The target is a bacterial DUF4248 domain-containing protein, and the sequence used here may be just one domain of it.

Target: MKDEDKLKIEKKHAGGIYLSDLAQQYFPNSTSRSAVNQLHRWFLLNPQLTRRLQELYYRPRQRALTPLQYEAVIEFLGEPGC

The binder is an antibody Fv, numbered sequentially along each chain.

Starting design: VH: QVQLQESGPGLVKPSETLSLTCTVSGFTDTDYSDHWVRQAPGKGLEWLGVIPAEVPAFYNTPFTSRLTISVDTSKNQFSLKLSSVTAADTAVYYCARQHSMAFLHWGQGTLVTVSS VL: EIVLTQSPDFQSVTPKEKVTITCRASQSVTNQLHWYQQKPDQSPKLLIKHTSKLESGIPSRFSGSGSGTDFTLTINSLEAEDAATYYCQQTYDMPFTFGQGTKLEIK

Predicted complex (target, then binder):
């Protein structure tokens, strides 16, 4: 994903990224719902990430990630695109 | 400084249950996903399953009927039980701790031989 | 389910040369591809996570690249201590799987 596209996504969501958009970056061949479900399974596999998100007030049905929540996901799961 | 150490009997008879324990030391965090991996002599690595924090374990498909992975948080231990073993289950068994989806910390491995 | 096929199975190499090992996945694993080194009678050691992220303490002569289905581990100037078996691993979907391994020997 190009830096310019990444910046546009952040601006469009007023300081966040939609969870379904991020999930589909990790799972580009999945439906939006399947991608989000798979991303949540990755959160379960990474309890330190899950704890960090809870400390950042993440809720499981949250539609968008704050910038800090997004950074936490990237720290633990790596950038989704190459 | 996370350290993992496998322990258990090195010899198991066919049809019996292979039982191993992994003891984790050198840290204070309580929430991790821990895995079992095995390696038959001269062969590659085979993932057996994972036990995440606060949810039931997930198993590799061929092992779903024979394998149980459990955790004892009070002892910083997790364990493997593989029932109805045969010679095909002879392998070095490793425990490993996941960080960022990759297996960062590994035990030294323990050889388990299934023989009469 | 996801099969990882490494090439070559074996390679005999001279020190200081560049070594390239490939890993091909039977379906896309996105960036969820990791590399391990295993020396004789030792446990595997994580080298690279998420395709290209060098693990702390691993020499910079190791690098990883690729995406989707095609991945490469590179050792830019082989050292004698790099003689080992190398495995790729995917964690995109369960069951997690490893490649069959690539054994490097020093000539």
């Amino acid at each position: 994903m190009k830096d310019e596209d990444k910046l546009k996504i952040e601006k469009k969501h007023a300081g966040g990224i939609y969870l379904s958009d991020l999930a589909q970056q990790y799972f580009p061949n999945s439906t939006s719902r399947s991608a989000v479900n798979q991303l949540h399974r990755w959160f379960l596999l990474n309890p330190q990430l899950t704890r960090r998100l809870q400390e950042l007030y993440y809720r499981p049905r949250q539609r968008a990630l704050t910038p800090l929540q997004y950074e936490a996901v990237i720290e633990f799961l790596g950038e989704p695109g190459c | 400084q996370v350290q993992l150490q496998e322990s258990g009997p090195g010899l198991v008879k066919p049809s019996e249950t292979l039982s191993l324990t992994c003891t984790v030391s050198g840290f204070t965090d309580t929430d991790y996903s821990d895995h079992w991996v095995r390696q038959a002599p001269g062969k590659g690595l085979e993932w057996l399953g994972v036990i995440p924090a606060e949810v039931p374990a997930f198993y590799n498909t061929p092992f779903t009927s024979r394998l149980t992975i459990s955790v004892d948080t009070s002892k910083n231990q997790f364990s493997l039980k593989l029932s109805s073993v045969t010679a095909a289950d002879t392998a070095v068994y490793y425990c490993a701790r996941q960080h960022s989806m990759a297996f960062l910390h590994w035990g030294q491995g323990t050889l388990v031989t299934v023989s009469s | 389910e996801i099969v990882l096929t490494q090439s070559p199975d074996f390679q005999s190499v001279t020190p200081k040369e560049k070594v390239t090992i490939t890993c091909r996945a039977s379906q896309s694993v996105t960036n969820q591809l990791h590399w391990y080194q295993q020396k004789p009678d030792q446990s595997p050691k994580l080298l690279i996570k998420h395709t290209s992220k060098l693990e702390s303490g691993i020499p910079s002569r190791f690098s990883g690249s690729g995406s989707g289905t095609d991945f490469t581990l590179t050792i830019n100037s082989l050292e004698a201590e790099d003689a080992a078996t190398y495995y790729c691993q995917q964690t995109y979907d369960m069951p997690f799987t490893f490649g069959q391994g690539t054994k490097l020997e020093i000539k």

The site mixes helices and loops. It includes target Y26 to P28, a stretch from W42 to R51, and a segment from E75 to P80. Antibody residues are marked heavy or light, and unmarked residues belong to the target. Every structure and change in binding described here is predicted rather than measured.

Each design is compared with the template, the best design so far.

## Design 1: light Q32Y

Taken on its own, light Q32Y is predicted to be neutral for binding. Like the glutamine in CDR-L1, tyrosine rests against target W42 and hydrogen bonds to the L77 backbone, and its ring also reaches Y26. Losses elsewhere, including the bond from heavy H99 to Q48, may cancel that gain. The template is unchanged.

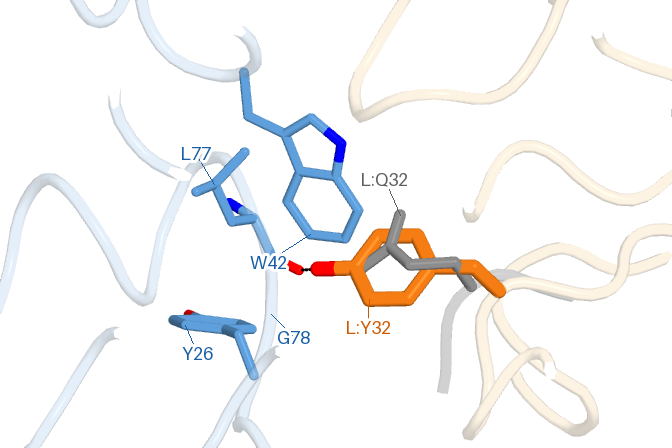
Light Q32Y near target Y26, W42 and L77, with the old side chain gray, the new one orange and target residues blue. These views use one predicted model apiece and draw its polar contacts as dashes; a bond that most other predictions lack is treated as absent in the text.

## Design 2: heavy S100T

Predicted binding remains comparable after heavy S100T. Threonine keeps this CDR-H3 position against target F76 but loses serine's hydrogen bond to its backbone, which suggests that bond is dispensable. The edit is not kept.

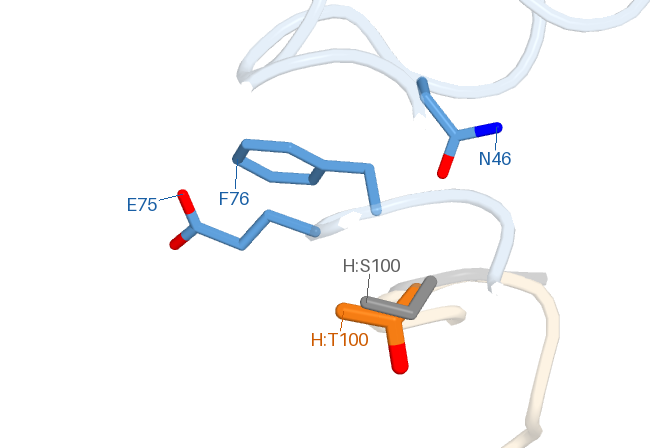
Heavy S100T with target N46, E75 and F76.

## Design 3: heavy Y32S

For heavy Y32S, the computed verdict is neutral. The CDR-H1 tyrosine lies against target Q48 and hydrogen bonds to it, whereas the short serine only grazes P47 and Q48. A new contact between heavy P52 and L45 may compensate. Tyrosine stays.

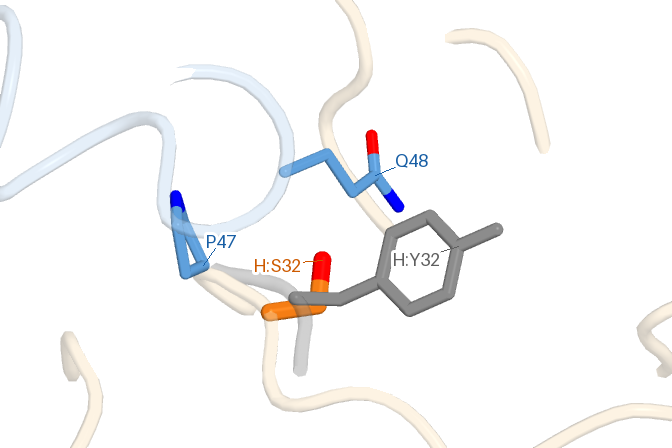
Heavy Y32S beside target P47 and Q48.

## Design 4: heavy D31Y

On its own, heavy D31Y is predicted to favor binding. This CDR-H1 position trades its salt bridge with target R51 for packing against the same residue, and it keeps its contact with P47. The ring's broad surface may help, as may new contacts from light Y92 to W42 and from heavy M101 to N46. This design becomes the template.

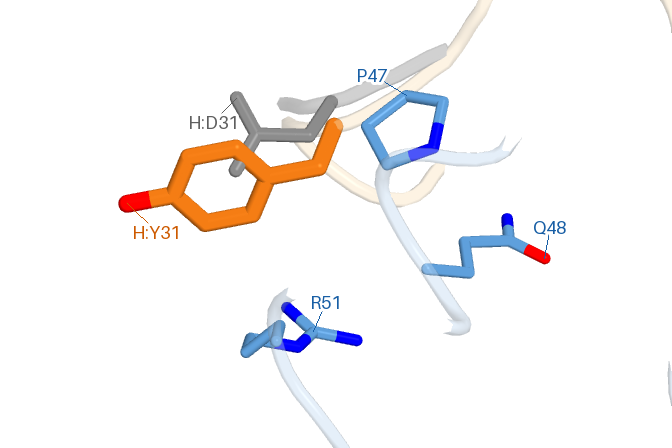
Heavy D31Y with target P47, Q48 and R51.

## Design 5: light F96V

Modelled binding deteriorates after light F96V. The CDR-L3 phenylalanine only brushes target L45, but valine makes no lasting contact at all, and heavy M101 loses its hold on N46. The ring's bulk may support the surrounding loops. The edit is dropped.

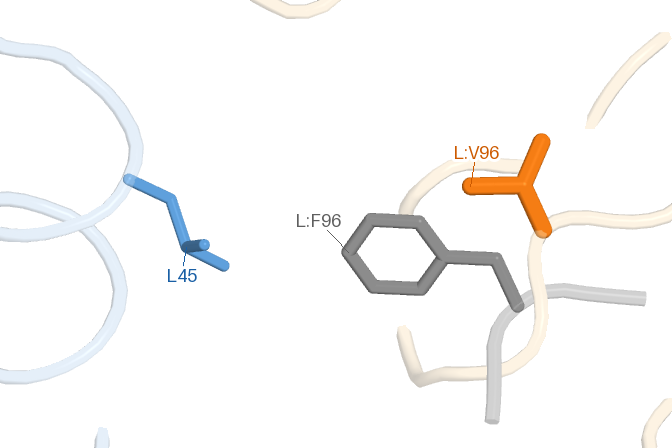
Light F96V and target L45.

## Design 6: heavy T30A

The prediction for heavy T30A comes out neutral. Neither threonine nor alanine at this CDR-H1 position holds a contact with the target, which probably explains the indifference. The template keeps threonine.

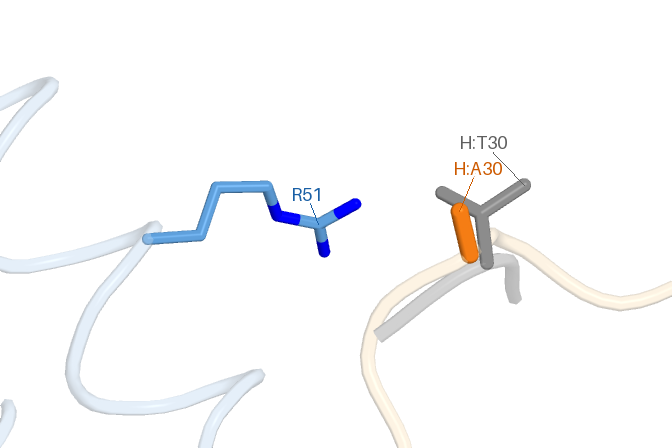
Heavy T30A and target R51.

## Design 7: light F96I

By itself, light F96I is predicted to disfavor binding. The glancing contact with target L45 disappears, along with the packing of heavy M101 against N46 and a bond from light N31 to the L77 backbone. Isoleucine and valine are both hydrophobic, so this position seems to need size or a flat ring as well. Phenylalanine stays.

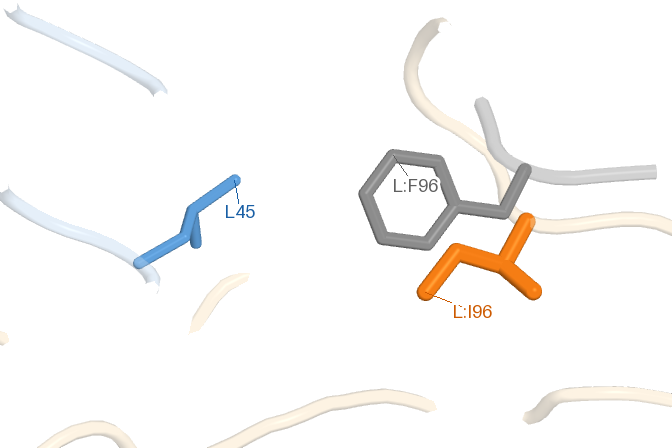
Light F96I and target L45.

## Design 8: light N31S

Computed binding holds about level after light N31S. The CDR-L1 asparagine hydrogen bonds to the backbone at target L77 and E79. Serine keeps the E79 bond and touches C82, so a smaller polar group appears adequate, but it is not carried forward.

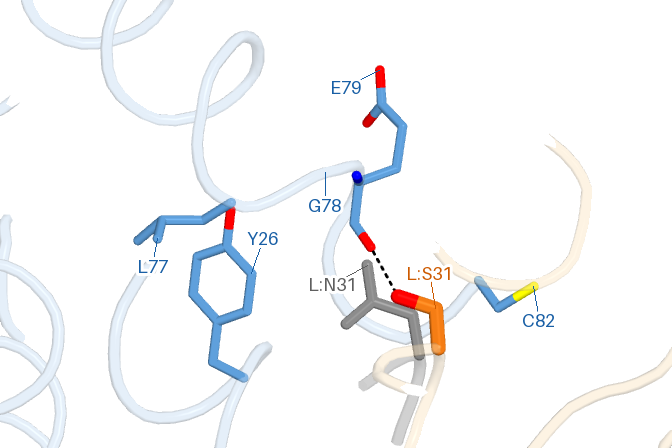
Light N31S with target L77, E79 and C82.

## Design 9: heavy Y31D/P52E, light K53T

For heavy Y31D/P52E with light K53T, the modelled verdict is neutral. Heavy D31 restores the salt bridge to target R51. In CDR-H2, heavy E52 leans against L45, which proline only skimmed, while light position 53 has no stable contact before or after. Gains and losses could be offsetting each other, and the template stands.

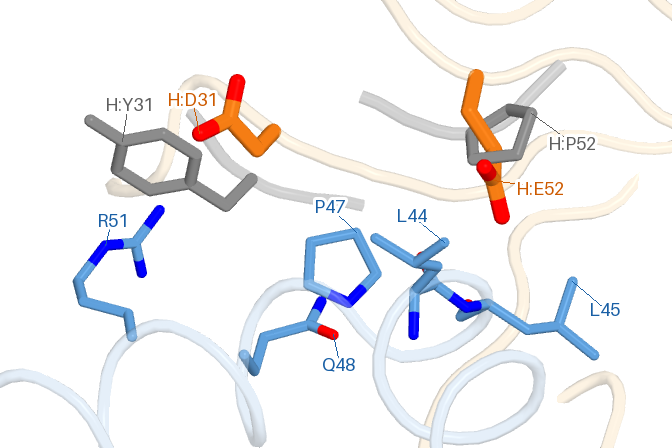
Heavy Y31D/P52E with target L45, P47 and R51.

## Design 10: heavy S33F, light T30W/Y92I

Taken together, heavy S33F and light T30W/Y92I are predicted to disfavor binding strongly. In the template, heavy S33 bonds to the target's L45 backbone, light Y92 sits against F27 and W42, and light T30 makes only faint contact. The edited antibody cannot be placed on the target with confidence, so its contacts are unknown. Crowding by the new rings is plausible, but no single edit can be blamed. None is kept.

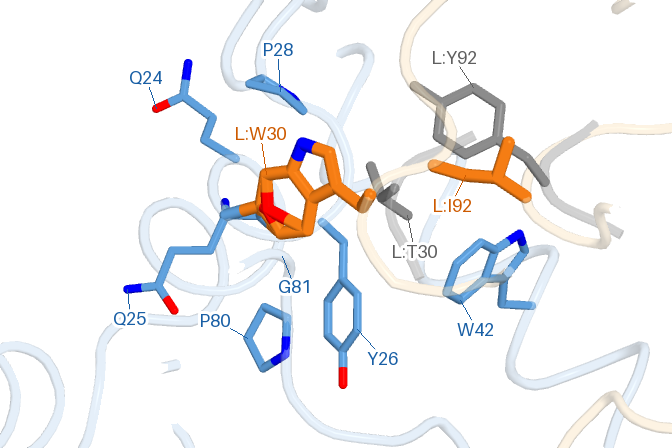
Light T30W/Y92I with target Y26, P28, W42 and P80.

## Design 11: heavy S33A

Predicted binding weakens after heavy S33A. Alanine touches target P47 but lacks the hydroxyl that bonds to the L45 backbone. With the other contacts unchanged, that missing bond is the likely cost. Serine stays in CDR-H1.

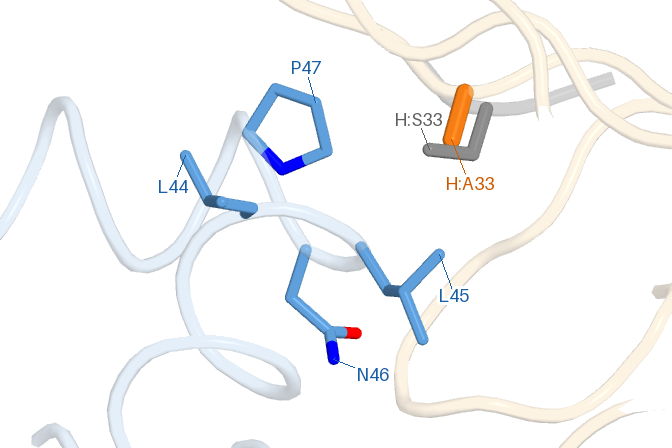
Heavy S33A with target L44 through P47.

## Design 12: light F96W

For light F96W, the computed verdict is strongly stabilizing for binding. Tryptophan, like phenylalanine, only brushes target L45, so direct contact does not explain the gain. Elsewhere, heavy S100 and light H50 gain bonds to the backbone of F76 and L77 respectively, while heavy M101 loses contact with N46 and light N31 loses its L77 bond.

A larger ring may brace the loops where the two chains meet, which would fit the losses with valine and isoleucine. This becomes the template, carrying heavy D31Y with it.

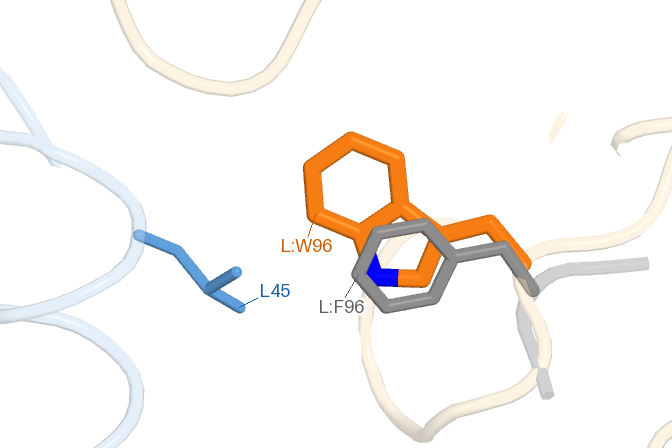
Light F96W and target L45.

## Design 13: light H50R

In isolation, light H50R is expected to be binding-neutral. The CDR-L2 histidine contacts target L77 and G78 and bonds to the L77 backbone, while arginine keeps only the G78 contact. Light Q32 also loses its L77 bond, though light Y92 gains one to Q38. The contacts do not make clear why this costs so little. Histidine is retained.

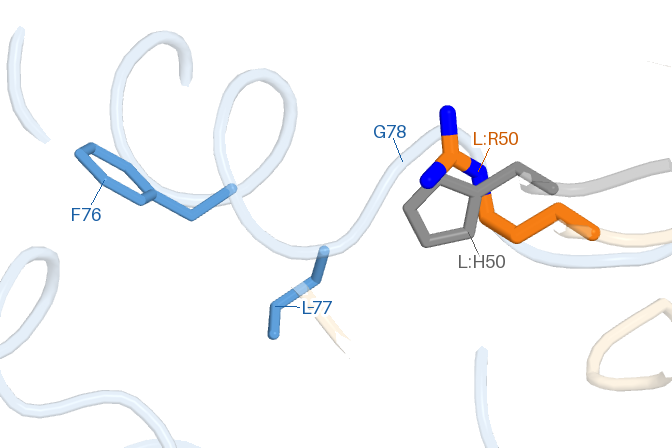
Light H50R with target F76, L77 and G78.

## Design 14: heavy S33K, light N31I/D93F

Modelled binding deteriorates sharply after heavy S33K with light N31I/D93F. The antibody docks differently: heavy K33 forms a salt bridge with target D21 in place of serine's bond to L45, and light F93 meets G15, G16, P67 and Y70. Light I31 loses the bond to the E79 backbone. Removing backbone-binding groups on both chains may undo the original fit, though the edits cannot be separated. All are discarded.

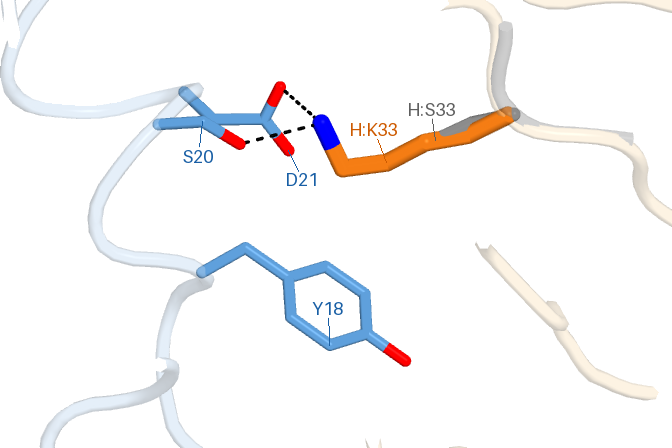
Heavy S33K near target Y18, S20 and D21, with the old binder laid onto the new pose.

## Design 15: heavy Y31D/P52I, light T30V

The prediction for heavy Y31D/P52I with light T30V comes out stabilizing. Heavy I52 settles against target L45, where proline made only faint contact, and light V30 meets Y26 and P80 where threonine met G81. Heavy D31 touches P47, this time without the R51 salt bridge. The branched hydrophobic side chains plausibly suit these nonpolar partners, but the credit belongs to the set, which becomes the template.

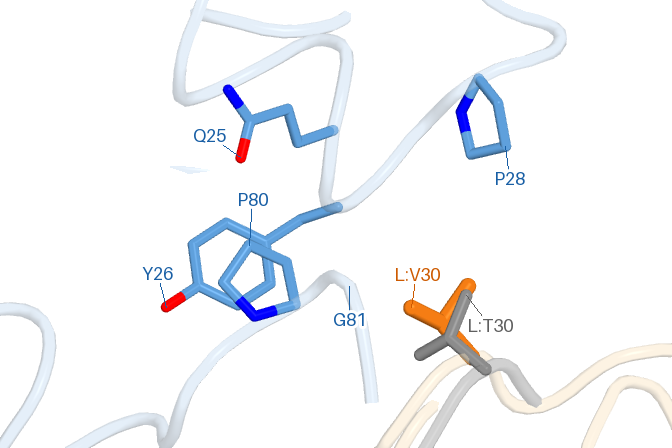
Light T30V with target Y26, P80 and G81.

## Design 16: heavy Y32F/S33T/S100F

As a group, heavy Y32F/S33T/S100F is predicted to disfavor binding. Heavy F32 loses the contact with target Q48, heavy T33 preserves the L45 backbone bond, and heavy F100 reaches E75 as well as F76. Heavy Q98 also loses its bond to N46. The losses around N46 and Q48 may outweigh the added packing, and the edits are not kept.

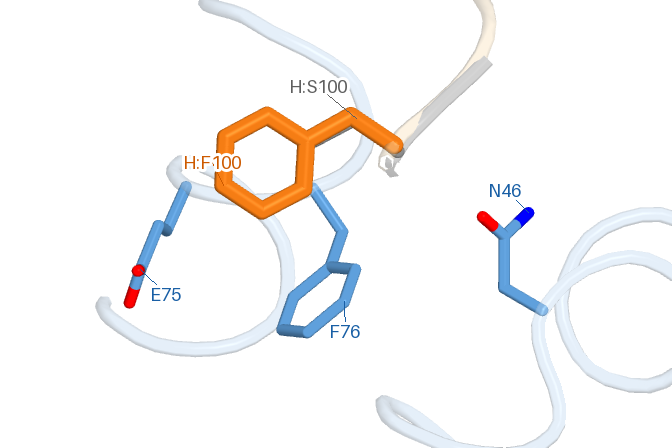
Heavy S100F with target N46, E75 and F76.

## What this target wants

Design 15 is the best overall, with a confidently modelled interface and far better predicted binding than the start. It carries heavy P52I and light T30V/F96W, with heavy position 31 back at aspartate.

Final design: VH: QVQLQESGPGLVKPSETLSLTCTVSGFTDTDYSDHWVRQAPGKGLEWLGVIIAEVPAFYNTPFTSRLTISVDTSKNQFSLKLSSVTAADTAVYYCARQHSMAFLHWGQGTLVTVSS VL: EIVLTQSPDFQSVTPKEKVTITCRASQSVVNQLHWYQQKPDQSPKLLIKHTSKLESGIPSRFSGSGSGTDFTLTINSLEAEDAATYYCQQTYDMPWTFGQGTKLEIK

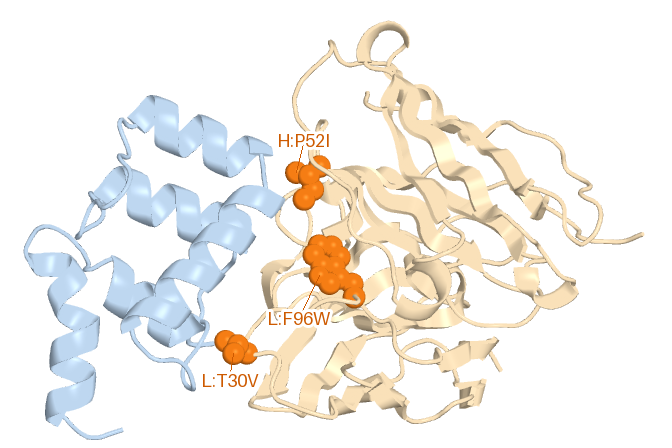
The final complex, with the target pale blue, the binder pale orange and side chains that differ from the start as orange spheres.

The predictions favor hydrophobic cover for the target's nonpolar side chains. Heavy I52 and light M94 meet L45, heavy M101 and light Y92 meet W42, and light V30 meets Y26 and P80. They also favor a large aromatic at light 96, with tryptophan the best of those tried, even though it hardly reaches the target.

Polar side chains hold the target's exposed backbone: heavy S33 and heavy Q98 at L45, and light N31, light Q32 and light H50 along F76 to E79. Heavy 33 appears to need a small side chain with a hydroxyl, while those light positions each tolerate a substitution. Tyrosine is favored at heavy 31 as a single edit, but the best design does without it.

The predictions argue against shrinking light 96 to an aliphatic residue or removing the hydroxyl at heavy 33. Bulky residues at heavy 33 also look risky, although that evidence comes only from combined edits.